The target is a helix-turn-helix transcriptional regulator from Chitinophagaceae: MYHAPLFICMKKRKPTKEDVRYLQDTLYVIGGKWRFLIMLSLAQGNNRFSDLKRSIAGITARTLSRELKALELNGIVIREMNNHDNTPDYNITIYCNSFDPVIQSMIDWGKQHRQNLKEAAKRTAAAKALSQPALTRTKKPR

The starting binder is a nanobody, numbered sequentially along its chain: QVQLVESGGGLVQAEGSLRLSCLVSGDVKDLYDIGWYRQAPGKQREFVARILGENMKFYADSVRGRFTISKDNSKKTLYLQMGSLQPEDTAVYYCRLTLERSYWGQGTQVTVSS

Here is the predicted structure of the unmutated complex.
């Protein structure tokens, strides 16, 4: 069940054909900008279609309906009819819990990436200041 | 067969407190996704609070700071400590456990009088 970590960018080991296939399966399930937001919103108790739509800025009803259908077909979301008012109720499934480590790793990486972009911007600004002709053209020995 | 039974409801004055319990029976090893919902007369059932995993707790805005959700996996019991109760908290409170599908209890009535 547990596999050795894949270090593509560090080149510690070459990805196997199976590694690539598993990654493609994962991307097929979680691809797009909305699916993680939907899963997180469901975790927060936004179980009605209207609650989900309101909680996710910029999503259209058509897009939300399509994404929920895809998540349902992949076993991530369950759709049930409310006995009392005949409206759909959505929730994450227990199978979706297997994504918790993946989601956490993505969040952690996103934090590091945003910090790296801030540091890179500082280096670029510093380098640009050093290249300004008026400041860098003072006569120095050698 | 999985069954959920709520208890602890009743009549209480505004600003009072109640503690609800939900006992889960059947072949259930872990209360991984379990929570409380409520339905007031003439309204749709609404989310109150849930526990996801070991200790991730979520609350509806209307109850945050007044209600505390907790569970005891060894006793297969979910709790809801309700404080600073208001008349608008009057509803039937339902326990929900999500596995391959949702399992619901029969509900317990909470009535908050002014």

All structures and binding effects here are model predictions, and experiments might show something different.

Is predicted binding lower or higher after Y32N, R50S and R101K? In the starting binder, the first parent, Tyr32 rests on target Asn97 and hydrogen-bonds to target Asp100. Binder Arg50 bonds to target Asn91 and the Leu42 and Ala43 backbone, while Arg101 grazes target Ile78 and Glu80.

Lower. The variant has no reliable modelled placement, and the parent stays. Serine is probably too short to reach the partners of Arg50, though any of the mutations could contribute.

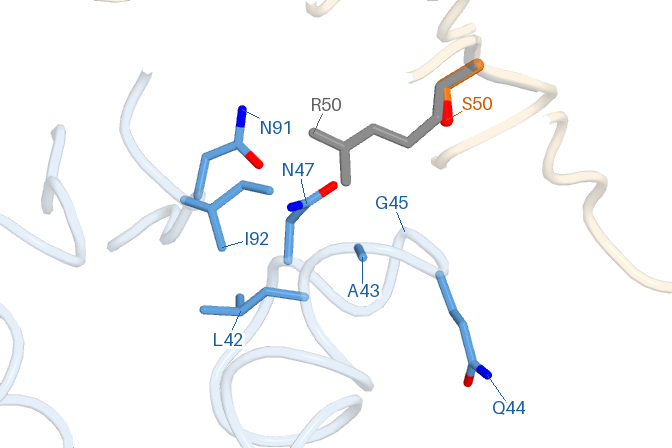
R50S is overlaid on the parent's pose near target Leu42, Ala43 and Asn91, with the old side chain gray, the new one orange and target residues blue. In every panel, a dashed line is a polar contact in that particular model; only those that persist from model to model count as bonds in the text.

What is the verdict on Y32H with L52V? Binder Tyr32 meets the target helix at Asn97 and Asp100, and Leu52, in CDR2, lies against target Ala43 and Ile92.

Detrimental, by prediction, with no clear binding position. Both replacements are smaller and may leave these surfaces less well covered.

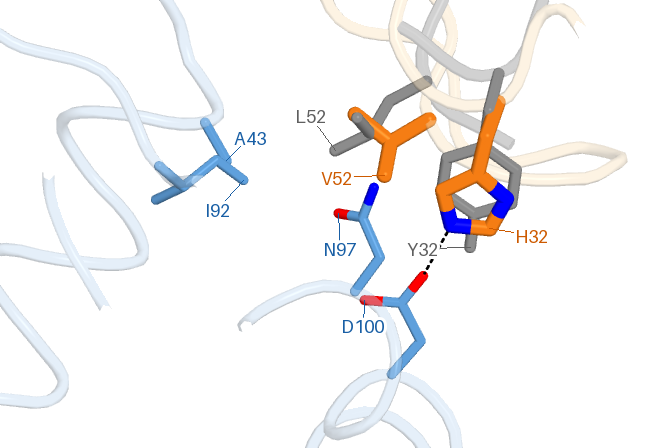
Y32H and L52V are shown with target Ala43, Ile92, Asn97 and Asp100.

Do T98L and R101W bring a gain in affinity? In the binder's CDR3, Thr98 hydrogen-bonds to target Asn91, and Arg101 only brushes target Ile78 and Glu80.

No, they reduce predicted affinity, and the complex becomes uncertain. Leucine lacks the hydroxyl that lets threonine pair with an amide, a plausible cost, although the bulky tryptophan could also interfere.

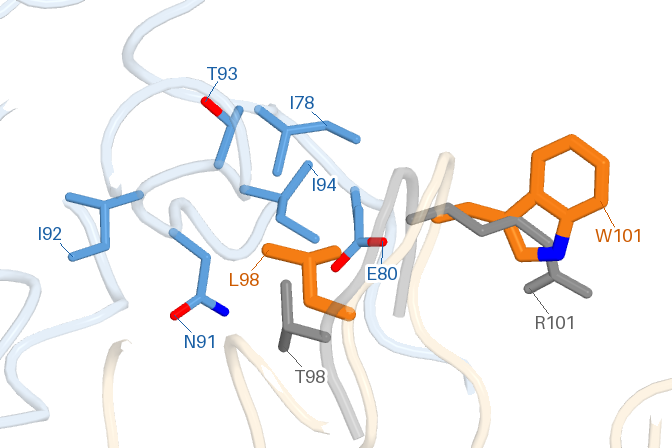
T98L and R101W appear beside target Ile78, Glu80 and Asn91.

Does binding fall or rise after Y32L, D33F and F58I? Binder Tyr32 contacts target Asn97 and Asp100, Asp33 skims target Asn91 and Ile92, and Phe58 covers target Ala43 and Gln44.

It is predicted to fall. No dependable structure emerges to say why, but the trial removes two aromatic rings from established contacts and adds one where room may be limited.

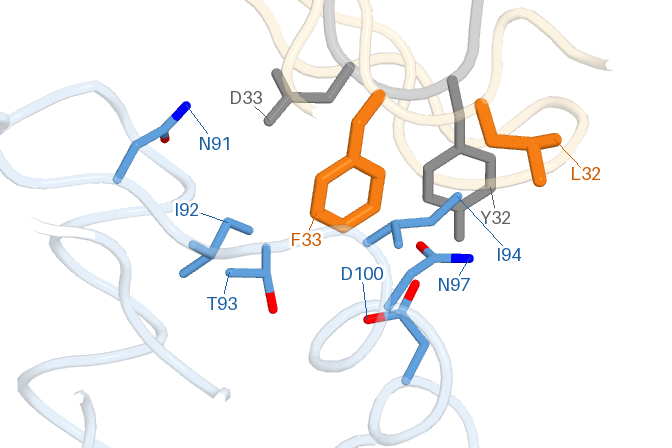
D33F and Y32L are drawn with target Asn91, Ile92, Asn97 and Asp100.

How do L52Y and S102W fare? Binder Leu52 sits against target Ala43 and Ile92, while Ser102 hydrogen-bonds to target Glu80 through both backbone and side chain.

They are computed to be detrimental, and the binder cannot be placed with confidence. The large rings may crowd the interface, and tryptophan also gives up a small hydroxyl well suited to a carboxylate.

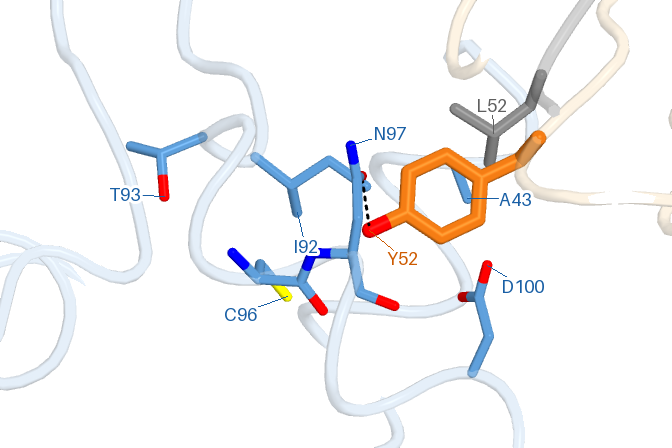
L52Y is shown near target Ala43, Ile92 and Cys96.

Are R96L and E100Y a gain-of-affinity pair? Binder Arg96 forms salt bridges with target Glu80 and Asp89 and leans on Asn91, whereas binder Glu100 hardly reaches target Ile78.

No, expected affinity drops, and the new contacts are unresolved. The likeliest cause is that leucine offers no positive charge to the two acidic residues on the target's strands.

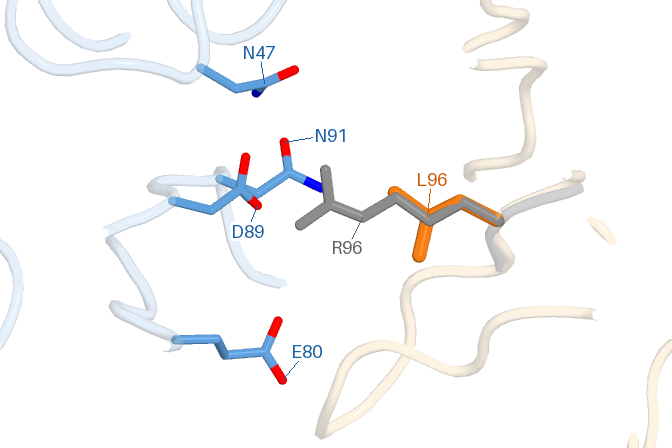
R96L is superimposed on the parent's pose beside target Glu80, Asp89 and Asn91.

Is binding weaker or stronger after F58H, R96L and S102A? Binder Phe58 lies on target Ala43 and Gln44, Arg96 pairs with target Glu80 and Asp89, and Ser102 bonds to that same glutamate.

Weaker, as modelled, with no trustworthy arrangement of the chains. Target Glu80 loses both of these side-chain partners, which may matter alongside the smaller, more polar ring at binder position 58.

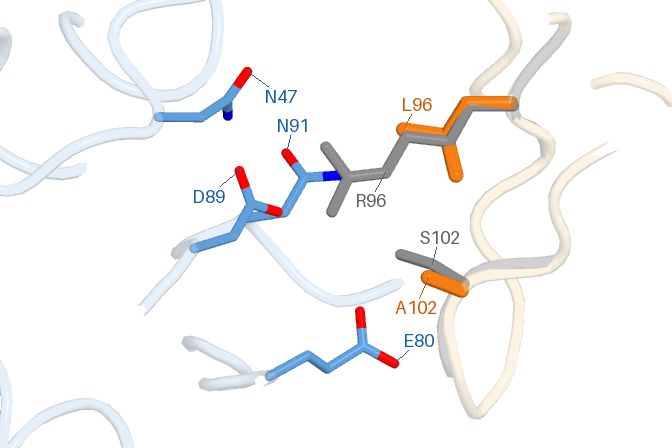
R96L and S102A are laid onto the parent's pose near target Glu80, Asp89 and Asn91.

What is the verdict on Y32D, L52M and L99T? Binder Tyr32 engages target Asn97 and Asp100, Leu52 contacts target Ala43 and Ile92, and Leu99 lightly touches target Thr93 and Ile94.

Neutral in the prediction, so the parent stays. Binder Asp32 now rests on target Ile94, Met52 keeps target Ile92, and Thr99 makes no lasting contact. Tyr32 is apparently replaceable in this setting, though the contacts do not explain why losing its hydrogen bond is tolerated.

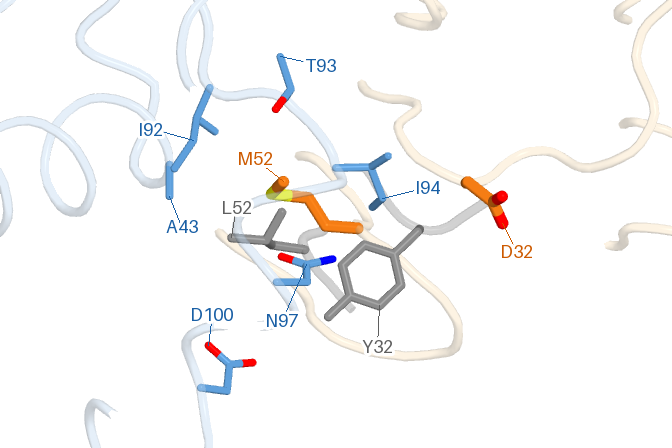
L52M and Y32D appear with target Ala43, Ile92, Ile94 and Asp100.

Do L52I and N55D raise affinity? Both lie in the binder's CDR2, where Leu52 touches target Ala43 and Ile92 and Asn55 has no stable target partner.

Yes, predicted affinity improves, and this variant becomes the parent. Binder Ile52 retains only target Ala43, and Asp55 remains out of contact, so the contacts do not account for the gain. A change in loop shape or charge is one possibility.

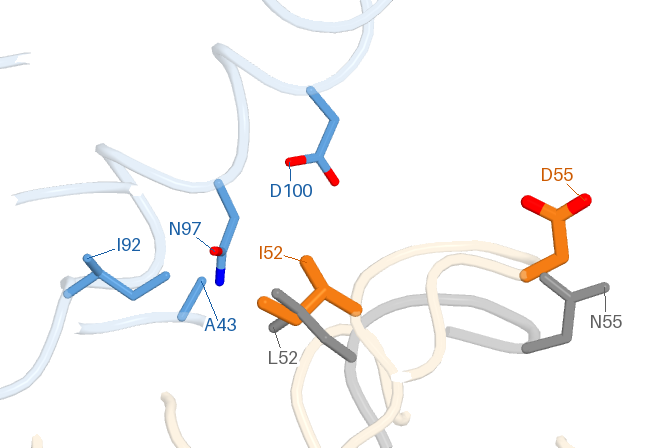
L52I and N55D are shown with target Ala43, Ile92, Asn97 and Asp100.

Is binding lower or higher after R50L, R96F and S102T? Binder Arg50 bonds to target Asn91 and the Leu42 and Ala43 backbone, Arg96 bridges target Glu80 and Asp89, and Ser102 also bonds to Glu80.

Far lower, by prediction, and no convincing complex forms. Neither leucine nor phenylalanine can supply arginine's charge or side-chain hydrogen bonds, so several polar target groups probably go without partners.

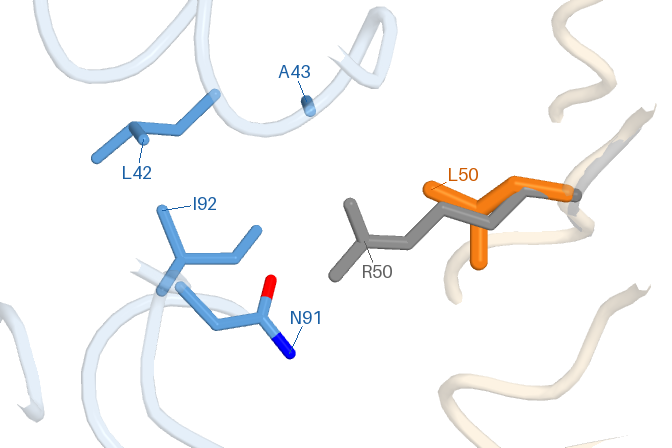
R50L is overlaid on the parent's pose among target Leu42, Ala43, Asn91 and Ile92.

What is the verdict on D33N with E54K? Binder Asp33, in CDR1, makes only glancing contact with target Ile92 and Asn97, and Glu54 has no consistent contact.

Strongly beneficial in the model, and both are carried forward. Binder Asn33 hydrogen-bonds to target Asn91 and the Ile92 backbone, while neighbouring Tyr32 gains packing against target Thr93, Cys96 and Asp100. Unlike aspartate, asparagine can donate a hydrogen bond to a backbone carbonyl, which likely helps seat the loop. Lys54 finds no steady partner, though its charge could contribute.

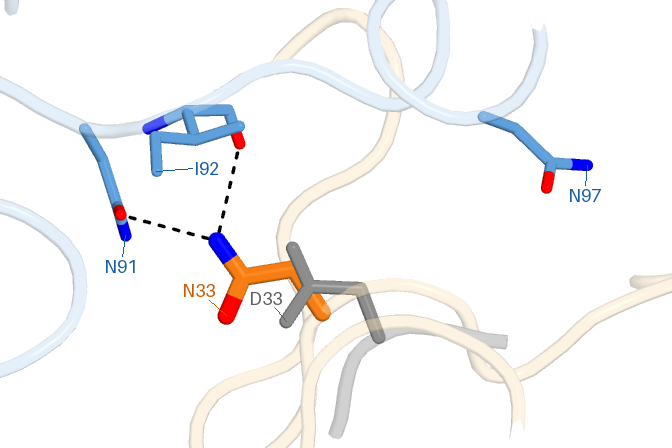
D33N is drawn beside target Asn91, Ile92 and Asn97.

Do Y32I, R50K and R96S give a gain in affinity? Binder Tyr32 now nestles among target Thr93, Ile94, Cys96, Asn97 and Asp100. Binder Arg50 bonds to target Leu42, Ala43, Asn47 and Asn91, and Arg96 pairs with target Glu80 and Asp89.

No, computed affinity falls sharply, leaving the binding position in doubt. Lysine keeps the charge but probably cannot reproduce arginine's spread of hydrogen bonds, serine cannot form salt bridges, and isoleucine lacks tyrosine's ring and hydroxyl. Their separate costs are unknown.

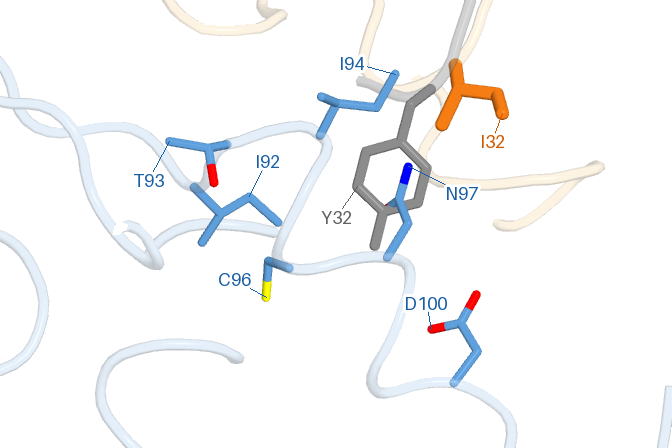
Y32I is shown among target Thr93, Ile94, Cys96, Asn97 and Asp100.

Does binding fall or rise after K29P, M56W and E100D? Binder Lys29 and Met56 make no regular contact with the target, and Glu100 just grazes target Ile78 and Ile94.

It is predicted to rise, making this the new parent. Binder Trp56 reaches Ile103 on a target helix, Pro29 brushes target Ile94, and binder Asp100 keeps the same faint contacts. The large indole plausibly adds hydrophobic packing, and proline may stiffen CDR1, but the trial isolates neither effect.

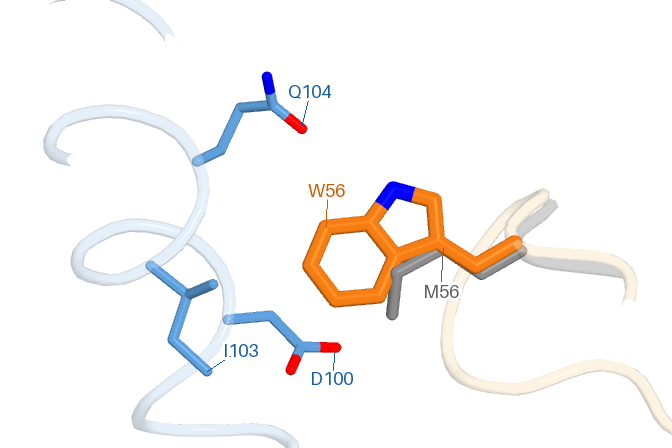
M56W appears with target Asp100, Ile103 and Gln104.

How do Y32Q, N33D and R96L fare? Binder Tyr32 bonds to target Asp100 and the Cys96 backbone, Asn33 bonds to target Asn91 and the Ile92 backbone, and Arg96 bridges target Glu80 and Asp89.

They are predicted to be severely detrimental, with no reliable placement on the target. Disturbing the CDR1 hydrogen bonds and the CDR3 salt bridges together probably removes too much polar support.

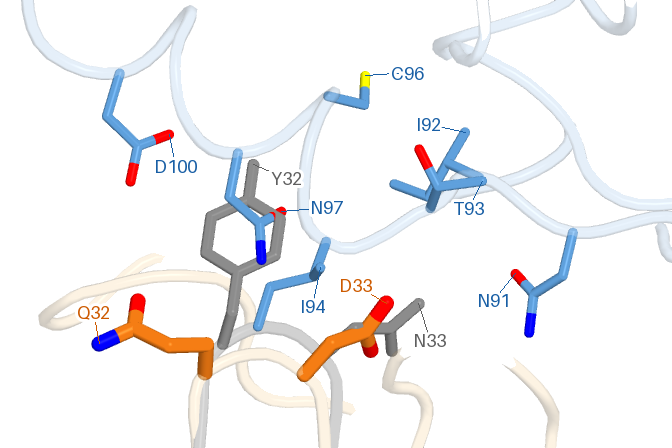
Y32Q and N33D are drawn with target Asn91, Ile92, Cys96 and Asp100.

Are N33D and D100E a gain-of-affinity pair? Binder Asn33 hydrogen-bonds to target Asn91 and the Ile92 backbone, while binder Asp100 skims target Ile78 and Ile94.

No, they reduce modelled affinity. Binder Asp33 merely brushes target Ile92 and Asn97, and Glu100 grazes target Ile78. Binder Tyr32 also loses its packing on target Thr93 and Cys96 and its bond to the Cys96 backbone. Since Lys54 is still present, this supports the inference that the amide at position 33 helps organize CDR1.

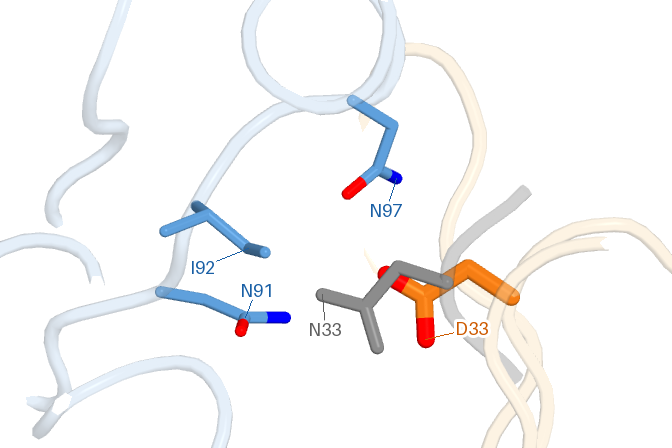
N33D is shown beside target Asn91, Ile92 and Asn97.

Is binding lower or higher after I52L and R101F? Binder Ile52 rests against target Ala43, and Arg101 scarcely meets target Glu80.

Neither; predicted binding is essentially the same, and the parent is kept. Both new residues retain those contacts, although binder Tyr32 slips off target Thr93. Position 52 seems to accept either isomer, so the earlier gain cannot safely be assigned to L52I, and position 101 looks peripheral.

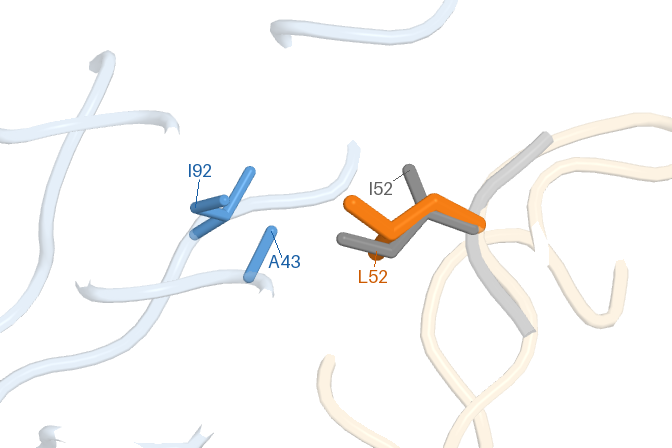
I52L appears next to target Ala43 and Ile92.

What is the verdict on F58N with T98H? Binder Phe58 covers target Ala43 and Gln44, and Thr98 both presses against and hydrogen-bonds to target Asn91.

Strongly detrimental, by prediction, and the bound geometry is uncertain. Asparagine gives up a broad nonpolar face, while histidine may be too large beside target Asn91, which binder Asn33, Arg50 and Arg96 also surround. Either mutation could dominate.

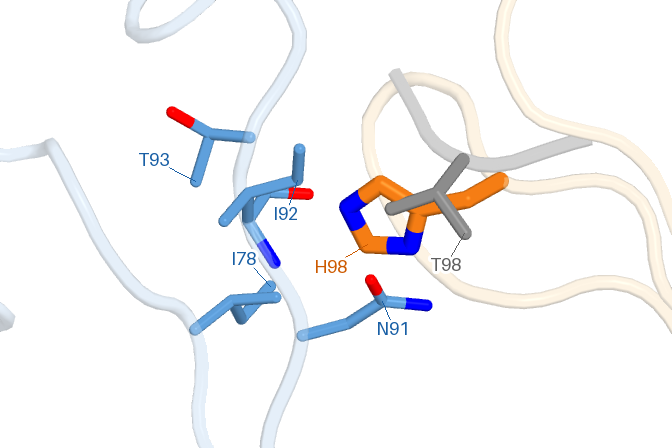
T98H is drawn with target Ile78, Asn91, Ile92 and Thr93.

The best design carries K29P, D33N, L52I, E54K, N55D, M56W and E100D. It is predicted to bind far better than the start, with moderate confidence in its modelled interface. Its sequence is: QVQLVESGGGLVQAEGSLRLSCLVSGDVPDLYNIGWYRQAPGKQREFVARIIGKDWKFYADSVRGRFTISKDNSKKTLYLQMGSLQPEDTAVYYCRLTLDRSYWGQGTQVTVSS

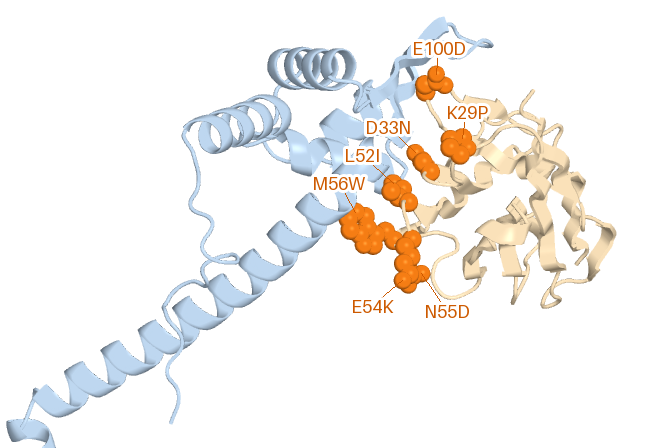
The whole final complex shows the target in pale blue and the binder in pale orange, with side chains that differ from the start as orange spheres.

Against this target, the predictions favor a polar network centred on target Asn91. On the binder, that means a neutral amide at 33, a small hydroxyl at 98, and an arginine at 50 that also reaches target Asn47 and the Leu42 and Ala43 backbone. Binder Arg96 complements target Glu80 and Asp89, with Ser102 adding bonds to Glu80. These preferences are inferred from combined mutations.

Around that centre, the predictions favor aromatic cover: binder Tyr32 against target Cys96, Asn97 and Asp100, Trp56 on target Ile103, and Phe58 on target Ala43 and Gln44. A medium-sized hydrophobic residue suits binder position 52. Framework Tyr37, Gln44 and Phe47 contact the target from Gln44 to Arg48, but were never varied.

The changes to avoid are those that accompanied predicted losses: replacing binder Arg50 or Arg96, returning aspartate to position 33, shrinking Phe58, or putting bulky side chains at 98 or 102. Tyr32 is also best kept, since its one tolerated replacement came before Asn33 was in place.